Mutations in a nanobody against succinate dehydrogenase assembly factor 2, trial by trial

The target is succinate dehydrogenase assembly factor 2 from Candidatus Legionella polyplacis, and the sequence used may be one domain of it.

Target sequence: MINSILSKRYRKIKWRCRRGILELDLIFRKFVNNNISLLSNKQLFFFEILINYDDQVLFDWFMGYKFPSDKNIQNIIETININNFIYK

Starting nanobody, numbered sequentially along the chain: QVQLAESGGGLVQPGGSLRLSCSASGGNPNFYFMGWYRQAPGKQRELVASIGRSSSRYTNYADSVKGRFTISRDNVEKRVYLEMNNLKPEDTAVYYCNAKIALREYWGQGTQVTVSS

The two are predicted to dock like this:
Amino acid sequence: MINSILSKRYRKIKWRCRRGILELDLIFRKFVNNNISLLSNKQLFFFEILINYDDQVLFDWFMGYKFPSDKNIQNIIETININNFIYK
Amino acid sequence: QVQLAESGGGLVQPGGSLRLSCSASGGNPNFYFMGWYRQAPGKQRELVASIGRSSSRYTNYADSVKGRFTISRDNVEKRVYLEMNNLKPEDTAVYYCNAKIALREYWGQGTQVTVSS
């Protein structure tokens, strides 16, 4: 894997993780800062899809008020919640 | 606003059993984690057991309760349970329900468990 390509991909992800809802901004920032280099290729692919959704959709999913139909999107949301609470 | 309410505490003899229950009200998000902590007088609050939203995935127990306590949850009713068997005097504490989702963490008011002859 070429370091400059991965570096550009991570910068794009970090930019897209900036959100208009403060709680989403904090959720994504904590997760990316601690975990982005630890994601599998599959996890990273679905994370990139996830961050393209609108803030209200994401907020409802992260708060558990609604659920995405795509199992892979459900899985990356679960990964984010787990990592933001469990890691030591 | 979310509120957690514990029930099932009480006085029990050593070797006895109790079942704690915790219910969520006020919005009832589908918490990623639910669990139980306990605090004895003069001690720090400690994790007793926690359980993830998926079935038995991410279930953890304190070493001191493994094999004696069992955590479970009902995702439909938004409840978490703690089956406590073979209770010992050192299990005496206030037991607190805990639930987590997103960056939010919620606590119940606590229920007293006393294990004494």
């Amino acid at each position: 894997m070429i370091n400059s390509i991965l570096s550009k991909r991570y910068r794009k992800i970090k930019w897209r993780c900036r959100r208009g809802i403060l709680e989403l901004d904090l959720i994504f920032r904590k997760f990316v800062n601690n975990n982005i280099s630890l994601l599998s290729n599959k996890q990273l692919f679905f994370f990139e899809i996830l961050i393209n959704y609108d803030d209200q959709v994401l907020f409802d999913w992260f708060m558990g008020y609604k659920f995405p139909s795509d199992k892979n999107i459900q899985n990356i949301i679960e990964t984010i919640n787990i990592n933001n609470f469990i890691y030591k | 606003q979310v509120q957690l309410a514990e029930s099932g505490g009480g006085l029990v003899q050593p070797g006895g059993s109790l079942r704690l229950s915790c219910s969520a009200s006020g919005g009832n998000p589908n918490f990623y984690f639910m669990g139980w902590y306990r605090q004895a007088p003069g001690k720090q609050r400690e994790l007793v057991a926690s359980i993830g939203r998926s079935s038995s995935r991410y279930t953890n127990y304190a070493d001191s309760v493994k094999g004696r306590f069992t955590i479970s949850r009902d995702n439909v009713e938004k409840r978490v349970y703690l089956e406590m068997n073979n209770l010992k005097p050192e299990d005496t504490a206030v037991y607190y329900c805990n639930a987590k989702i997103a960056l939010r963490e919620y606590w119940g008011q606590g229920t007293q468990v006393t294990v004494s002859s």

Every structure and every outcome below was computed by a structure prediction model, and none has been checked by experiment.

The first trial made one mutation, F33I, in CDR1 of the starting nanobody. Annotation for F33I: predicted to be strongly affinity-enhancing. F33 had packed on the target's I82 and F85, and I33 packed on the same two residues. Nearby, the binder's N30 and Y32 gained side-chain hydrogen bonds to the backbone of the target's G64 and W61, and the backbone of R53 gained one to E78. Perhaps the smaller aliphatic side chain let the surrounding loops settle closer. F33I was carried forward as the new parent.

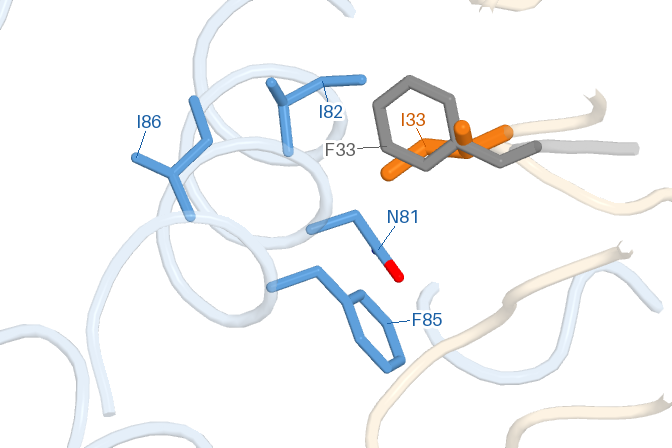
Close-up of F33I, with the old side chain in gray, the new one in orange and the target's N81, I82, F85 and I86 in blue. Dashes in these pictures mark polar contacts in a single prediction; the text goes by what most predictions agree on, which may be fewer bonds.

The second trial combined N30D in CDR1 with S54D and Y58R in CDR2. Entry for the triple mutant: relative to the parent, predicted binding deteriorates greatly. In the parent, N30 bonded to the backbone of G64 and packed on F67, S54 bonded to E78, and Y58 packed on E78 and I82 and bonded to T79. The model could not place the variant reliably, so its new contacts are unknown. An acidic D54 facing the target's acidic E78 would probably be repelled, but the three mutations cannot be separated. The parent stayed.

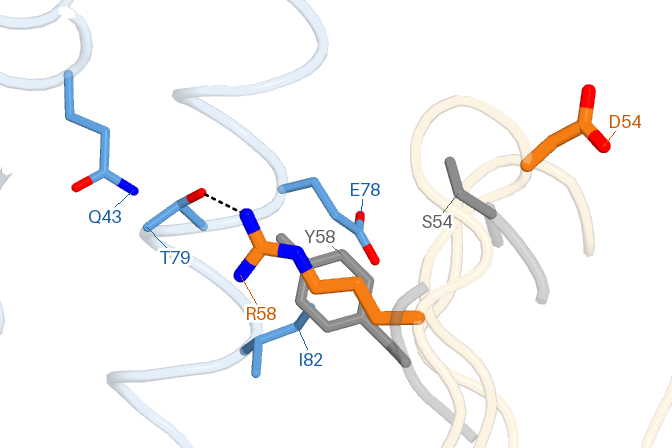
Close-up of Y58R and S54D, with the target's Q43, E78, T79 and I82.

The third trial joined N28D in CDR1 to K100R and I101A in CDR3. On this prediction, the three together would make binding much weaker. N28 had no lasting contact with the target, while K100 packed on F85 and I101 on M63. The variant had no reliable placement, which leaves the cause open. Trimming I101 to alanine removes hydrophobic surface that could have covered M63, and this may have contributed. The parent was kept.

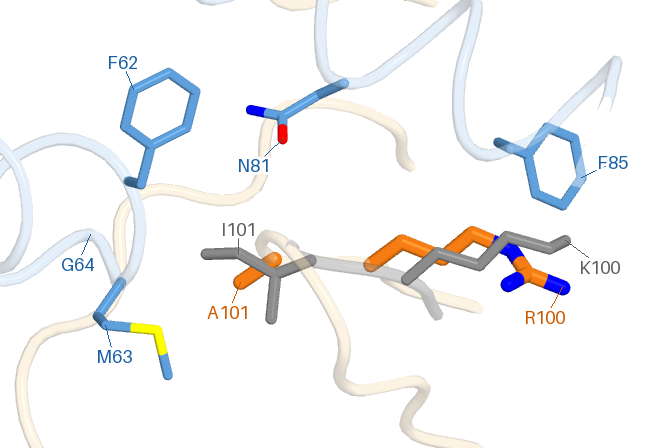
Close-up of I101A and K100R, with the target's F62, M63, G64, N81 and F85.

The fourth trial changed only Y58 in CDR2, to valine. Variant Y58V is annotated as strongly affinity-lowering, again a prediction. Y58 had packed on E78 and I82 and bonded to T79; V58 kept no lasting contact with the target. The damage spread, as N30 lost its bond to G64, I33 its packing on F85, and the backbone of R53 its bond to E78. Valine is probably too short, and it has no hydroxyl with which to replace the bond to T79. The parent was unchanged.

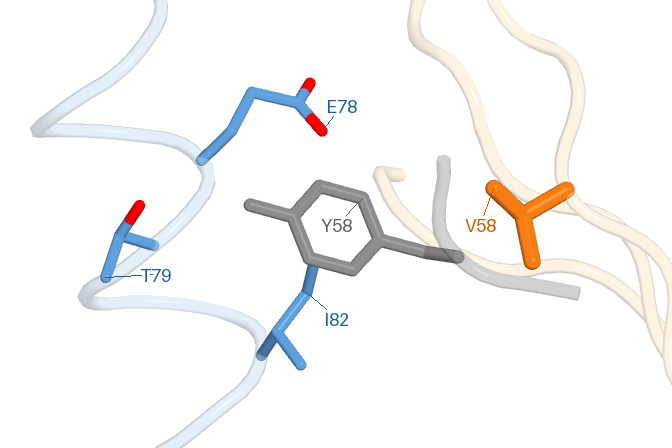
Close-up of Y58V, with the target's E78, T79 and I82.

The fifth trial put serine at the same position, Y58S. Binding of the nanobody after Y58S is predicted to be far worse than that of the parent. S58 also lost all lasting contact with the target. The bond from N30 to G64 disappeared, as did the backbone bonds from R53 and S54 to E78. Serine keeps a hydroxyl but not the ring, so a hydroxyl alone appears insufficient here. The parent remained in place.

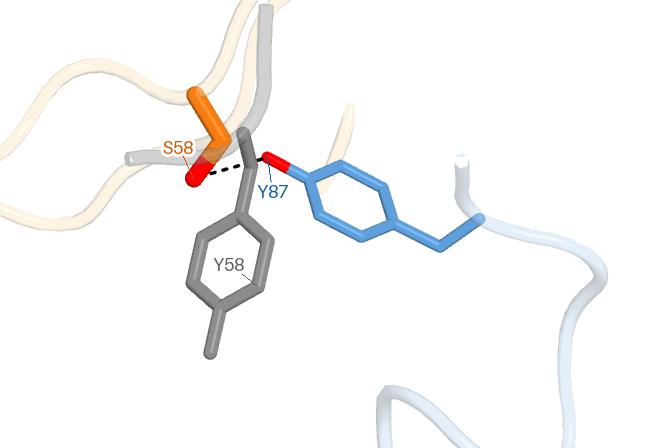
Close-up of Y58S, with the old binder laid onto the new pose and the target's Y87 drawn.

The sixth trial combined P29N in CDR1, Y58E in CDR2 and A102R in CDR3. Against the target, this variant performed much worse than the parent in the prediction. P29 had made no lasting contact, Y58 had its contacts with E78, I82 and T79, and A102 packed on I27 while its backbone bonded to N81. No dependable pose emerged for the variant. Glutamate at 58 would bring negative charge towards E78, a likely handicap, though the blame cannot be divided among the three. The parent stood.

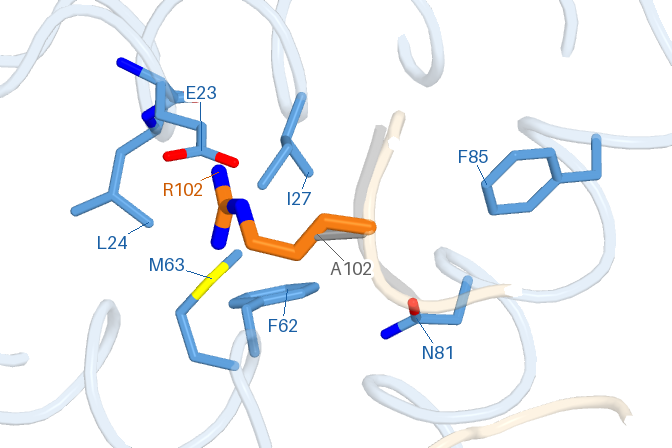
Close-up of A102R, with the variant laid onto the earlier design's pose and the target's E23, L24, I27, F62, M63, N81 and F85.

The seventh trial brought together G52E and R53L in CDR2 and I101N in CDR3. Annotation for the trio: predicted to be strongly affinity-reducing. G52 had lain only lightly against E78 and I82, R53 packed on F67 while its backbone bonded to E78, and I101 packed on M63. The variant's placement was too uncertain to read. Asparagine is a poor match for hydrophobic M63, which may be part of the answer, but the trial does not isolate it. The parent was retained.

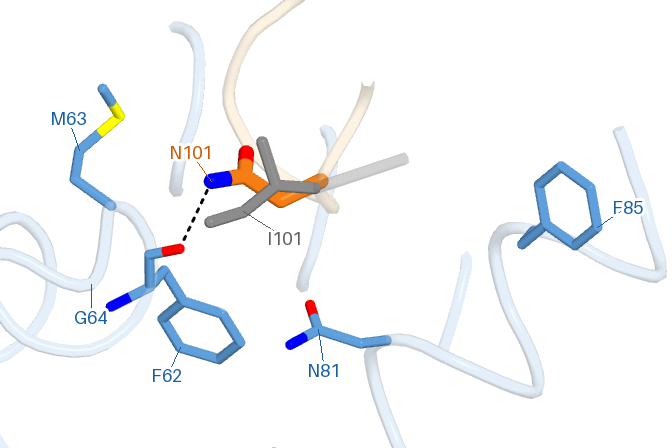
Close-up of I101N, with the target's F62, M63, G64, N81 and F85.

The eighth trial made the single mutation N30T in CDR1. Entry for N30T: relative to the parent, predicted binding deteriorates, though less drastically than in the trials just before. N30 had used its side chain to bond to the backbone of G64 and had packed on G64 and F67. T30 still packed on F67, but its bond to G64 now ran from backbone to backbone. Losing the asparagine amide's own bond is the likeliest cost. The parent did not change.

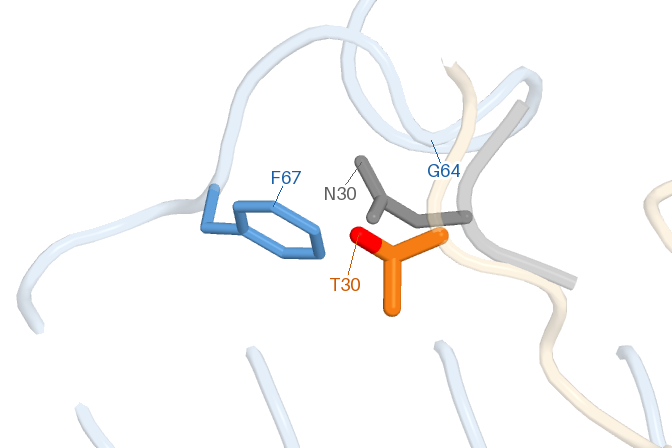
Close-up of N30T, with the target's G64 and F67.

The ninth trial made S54N in CDR2. On this prediction, S54N would make binding no different. S54 had bonded to E78 through both its backbone and its side chain, whereas N54 only grazed that residue. Since losing both bonds cost nothing noticeable, they probably contributed little to the predicted binding. With no gain to carry forward, the parent kept S54.

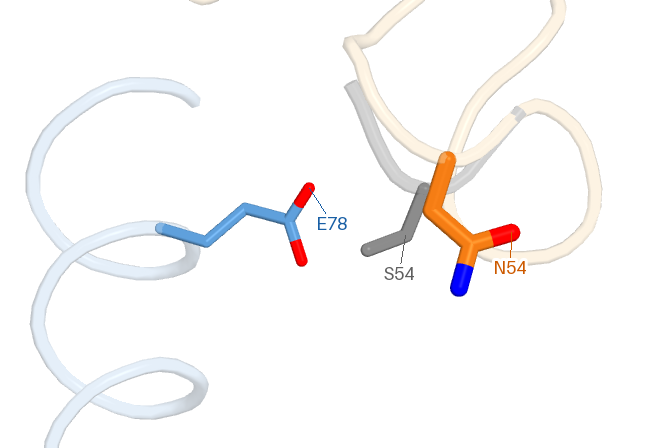
Close-up of S54N, with the target's E78.

The tenth trial combined S55G in CDR2 with K100R and A102G in CDR3. The variant is annotated as affinity-enhancing, a predicted gain of moderate size. Position 55 had no lasting target contact before or after. R100 packed on F85 as K100 had, and G102 gave up the backbone bond to N81, keeping only light contacts. Meanwhile S50 and Y58 began packing on F85, and the backbone of L103 bonded to E23, while R53 and S54 lost their backbone bonds to E78. Glycine's small size may have let CDR3 settle differently, but no single mutation can take the credit. All three joined F33I in the new parent.

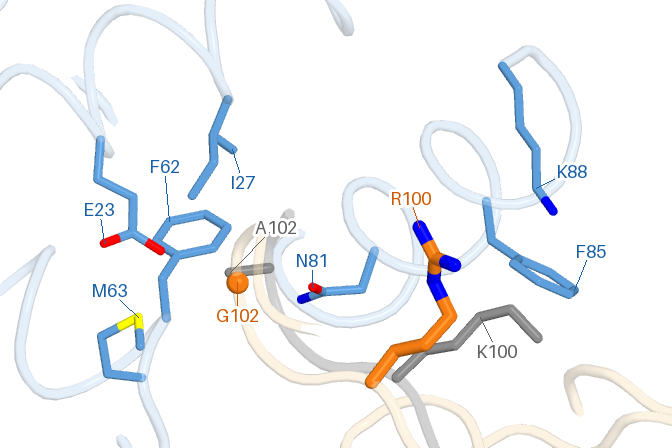
Close-up of A102G and K100R, with the target's E23, I27, F62, M63, N81, F85 and K88.

The eleventh trial reversed the charge at position 100 in CDR3 with R100D. Binding of the nanobody after R100D is predicted to be far worse than that of the parent. This is surprising from the local contacts: D100 still packed on F85 and formed a salt bridge with the target's K88, as did the binder's E105. Elsewhere, Y58 lost its packing on F85, Y32 its packing on F62, and N30 its bond to G64. Those losses may outweigh the new charge pairs, but the contacts do not settle the matter. The parent kept R100.

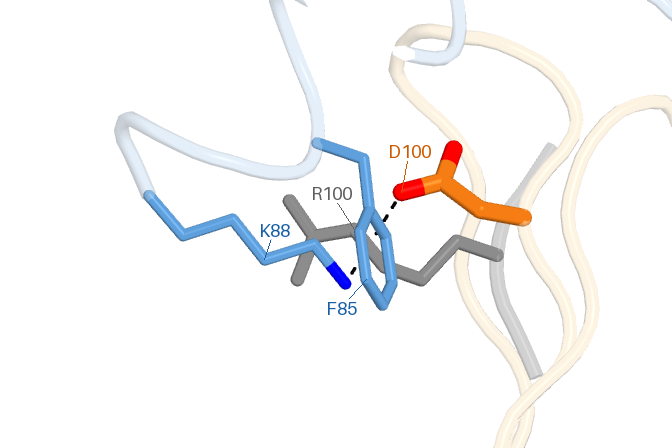
Close-up of R100D, with the target's F85 and K88.

The twelfth trial combined I33V in CDR1, R57G in CDR2 and R100N in CDR3. Against the target, the variant performed much worse than the parent in the prediction. V33 still packed on I82 and F85 and added N81, and N100 kept F85 while bonding to K88. R57, however, had made a salt bridge with E78 and bonded to T79 and to the backbone of N75; G57 made no lasting contact. Losing that charged side chain is the clearest deficit, though it was not tested alone. The parent was kept.

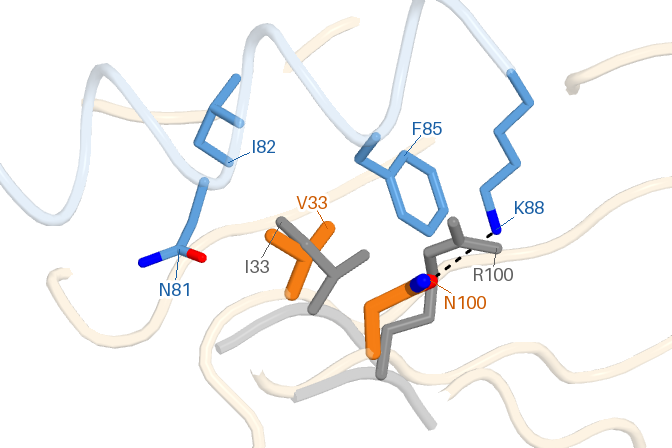
Close-up of I33V and R100N, with the target's N81, I82, F85 and K88.

The thirteenth trial combined Y32F in CDR1 with R57H and Y58F in CDR2. Annotation for the set: predicted to be strongly affinity-reducing. Y32 had bonded to the backbone of W61 and packed on F62, I77, E78 and N81, yet F32 held none of these. H57 lost the contacts of R57, and F58 kept I82 but not F85 or I86. The whole pose shifted, and R104 lost its salt bridge with E23. Both phenylalanines lack tyrosine's hydroxyl, which may matter, but the mutations came as a set. The parent remained.

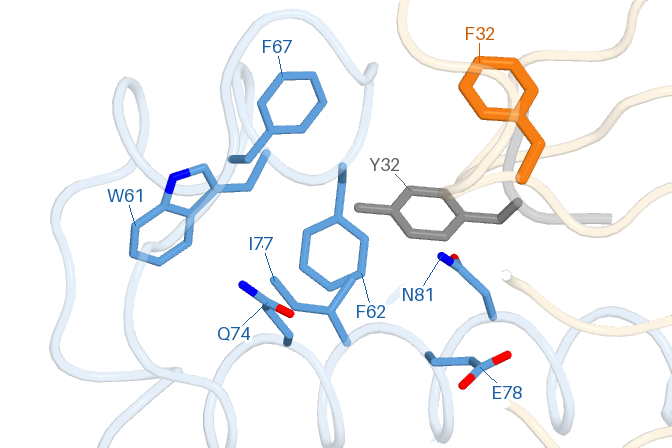
Close-up of Y32F, with the target's W61, F62, F67, Q74, I77, E78 and N81.

The fourteenth trial made R53Y in CDR2. Entry for R53Y: relative to the parent, predicted binding persists essentially unchanged. R53 had packed on F67; Y53 packed on both F67 and E78. S54 also regained a side-chain bond to E78, and P29 packed on Y65. An aromatic ring can cover F67 much as the arginine chain did, which may explain the tie. The parent kept R53.

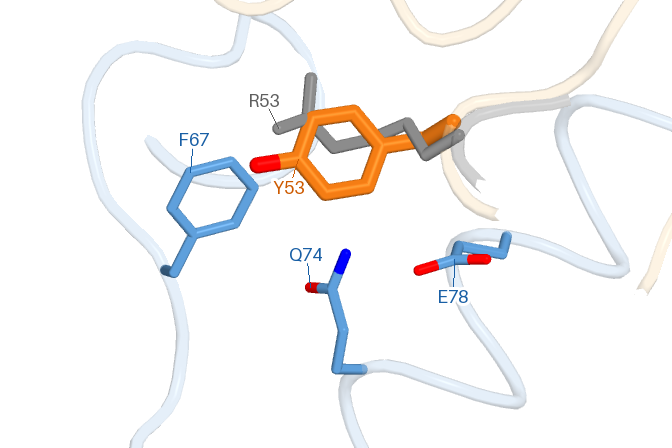
Close-up of R53Y, with the target's F67, Q74 and E78.

The fifteenth trial made P29I in CDR1. On this prediction, P29I would make binding much weaker. Neither P29 nor I29 had a lasting target contact, so the effect must be indirect. The pose shifted, and N30 beside it lost its bond to G64 and its packing on G64 and F67. Proline is unusually rigid, and replacing it may have disturbed the shape of the loop. The parent was not replaced.

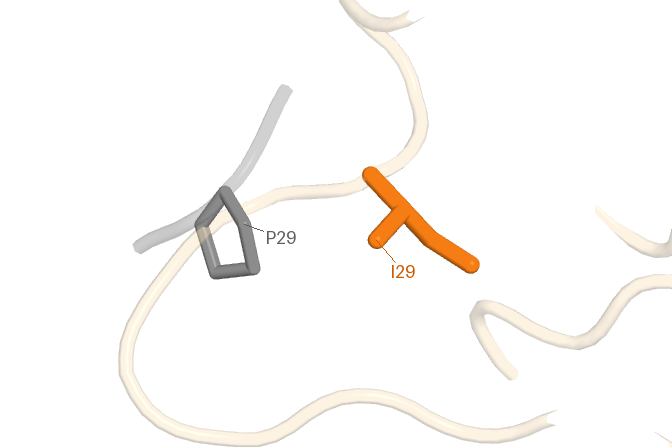
Close-up of P29I, with the old binder laid onto the new pose and no target residue close enough to be drawn.

The sixteenth trial made Y32Q in CDR1. Variant Y32Q is annotated as strongly affinity-lowering, as a prediction. Q32 bonded to the backbone of W61 and F62 and still packed on N81, but lost the packing on F62, I77 and E78. The pose shifted, costing N30 its bond to G64 and R57 its bond to the backbone of N75. Glutamine can form hydrogen bonds but has no aromatic ring, and that is probably what was missed. The parent kept Y32.

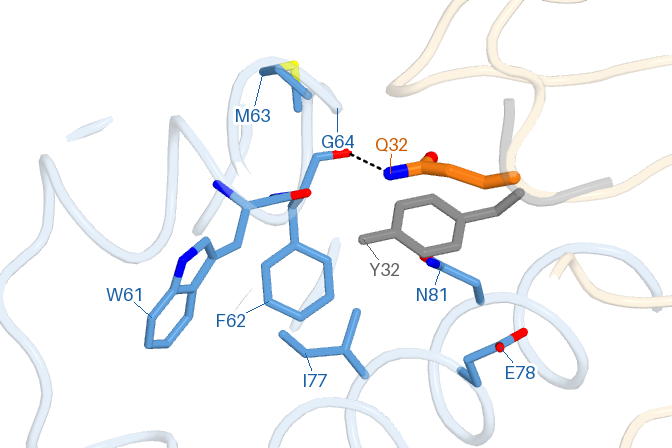
Close-up of Y32Q, with the target's W61, F62, M63, G64, I77, E78 and N81.

The seventeenth trial combined R57G and Y58M in CDR2 with G102S in CDR3. Binding of the nanobody after these mutations is predicted to be far worse than that of the parent. G57 again lost every lasting contact of R57. M58 packed on E78, T79 and I82 but no longer on F85 or I86, while S102 packed on M63 and its backbone bonded to N81. Methionine is hydrophobic but not aromatic, so it may be an incomplete substitute for tyrosine; the separate contributions are unknown. The parent was unchanged.

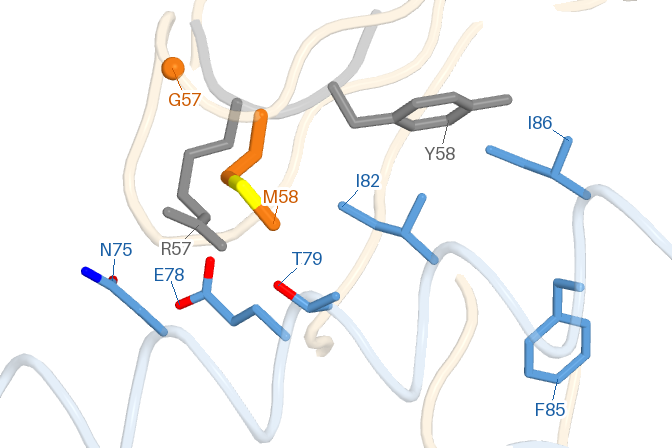
Close-up of Y58M and R57G, with the target's N75, E78, T79, I82, F85 and I86.

The eighteenth trial made I101V in CDR3. Against the target, the I101V variant performed better than the parent in the prediction, a moderate gain. V101 packed on M63 just as I101 had, and the neighboring G102 gained a backbone-to-backbone bond with F62. The slightly smaller side chain may have allowed that closer approach while remaining hydrophobic. I101V was carried forward, so the parent now held five mutations.

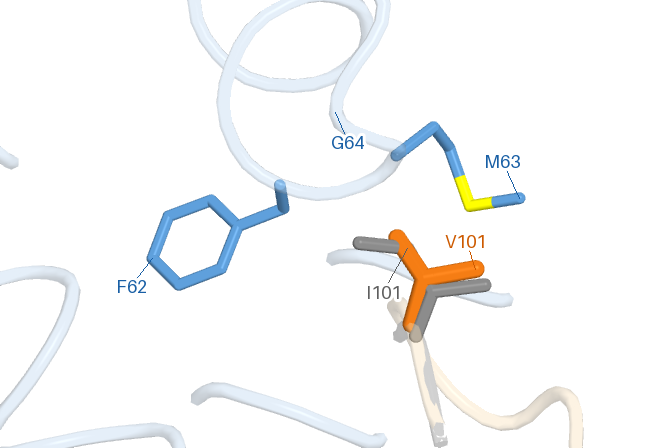
Close-up of I101V, with the target's F62, M63 and G64.

The nineteenth trial made Y58R in CDR2. Annotation for Y58R: predicted to be strongly affinity-reducing. R58 gained a salt bridge with E78 and bonds to T79 and the backbone of N75, and it packed on E78 and I82. It lost F85 and I86, however, while S50 stopped packing on F85 and the backbone of L103 lost its bond to E23. New polar contacts apparently did not repay the loss of the aromatic ring. The parent kept Y58.

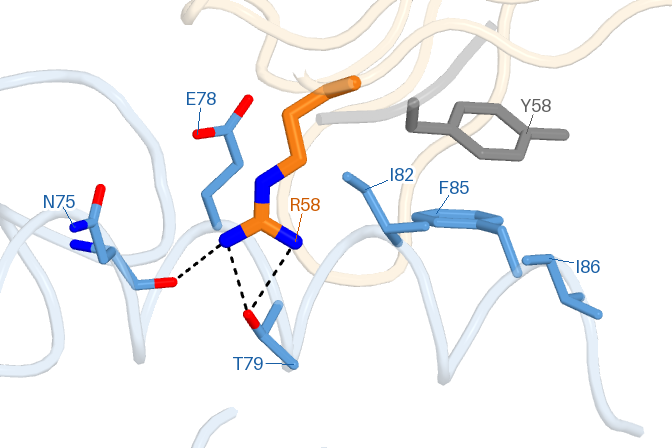
Close-up of Y58R, with the target's N75, E78, T79, I82, F85 and I86.

The best design overall was therefore the parent from the eighteenth trial, carrying F33I, S55G, K100R, I101V and A102G. Its binding is predicted to be much stronger than that of the starting nanobody.

Final nanobody: QVQLAESGGGLVQPGGSLRLSCSASGGNPNFYIMGWYRQAPGKQRELVASIGRSGSRYTNYADSVKGRFTISRDNVEKRVYLEMNNLKPEDTAVYYCNARVGLREYWGQGTQVTVSS

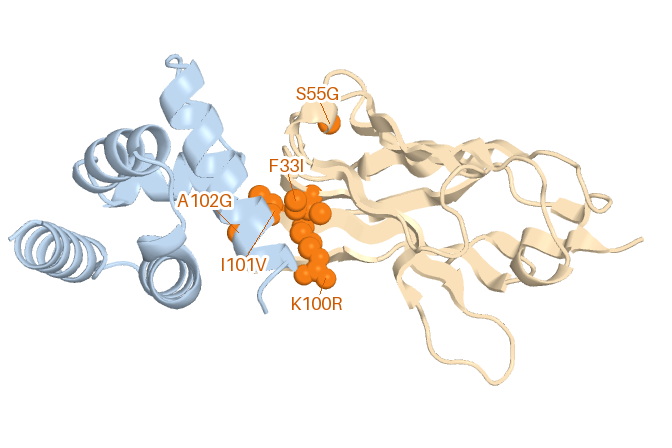
The whole final complex, with the target in pale blue, the binder in pale orange and the side chains that differ from the start as orange spheres.

What the predictions favor is a binder that covers the target's hydrophobic patches closely and places its polar groups selectively. Position 58 gives the firmest lesson: keep tyrosine, which packs on I82, F85 and I86. Valine, serine and arginine each failed there alone, and arginine did so despite a salt bridge. Position 32 also favors tyrosine, which combines a ring with a bond to the backbone of W61; glutamine failed alone, and phenylalanine failed only in company.

At position 33, isoleucine is favored over phenylalanine against I82 and F85, while valine remains unresolved because it was tested with other changes. Position 101 wants a compact hydrophobic side chain against M63, with valine ahead of isoleucine; alanine and asparagine appeared only in losing combinations. Position 30 favors asparagine, whose side chain reaches the backbone of G64, and P29 is best left alone even though it does not touch the target.

Arginine at 57 looks valuable near E78, since every set that removed it lost, but it was never tested by itself. At position 100, arginine belongs to the best design and aspartate is disfavored, even with K88 close by. Glycine at 102 came in with S55G and K100R, so its own share is unknown. Positions 53 and 54 are more forgiving: R53Y and S54N changed little. L103, against L26 and I27, and R104, paired with E23, were never mutated, so their importance is inferred only from their contacts. The main things to avoid are losing the aromatic ring at 58 or 32, and assuming that an added salt bridge will make up for lost packing.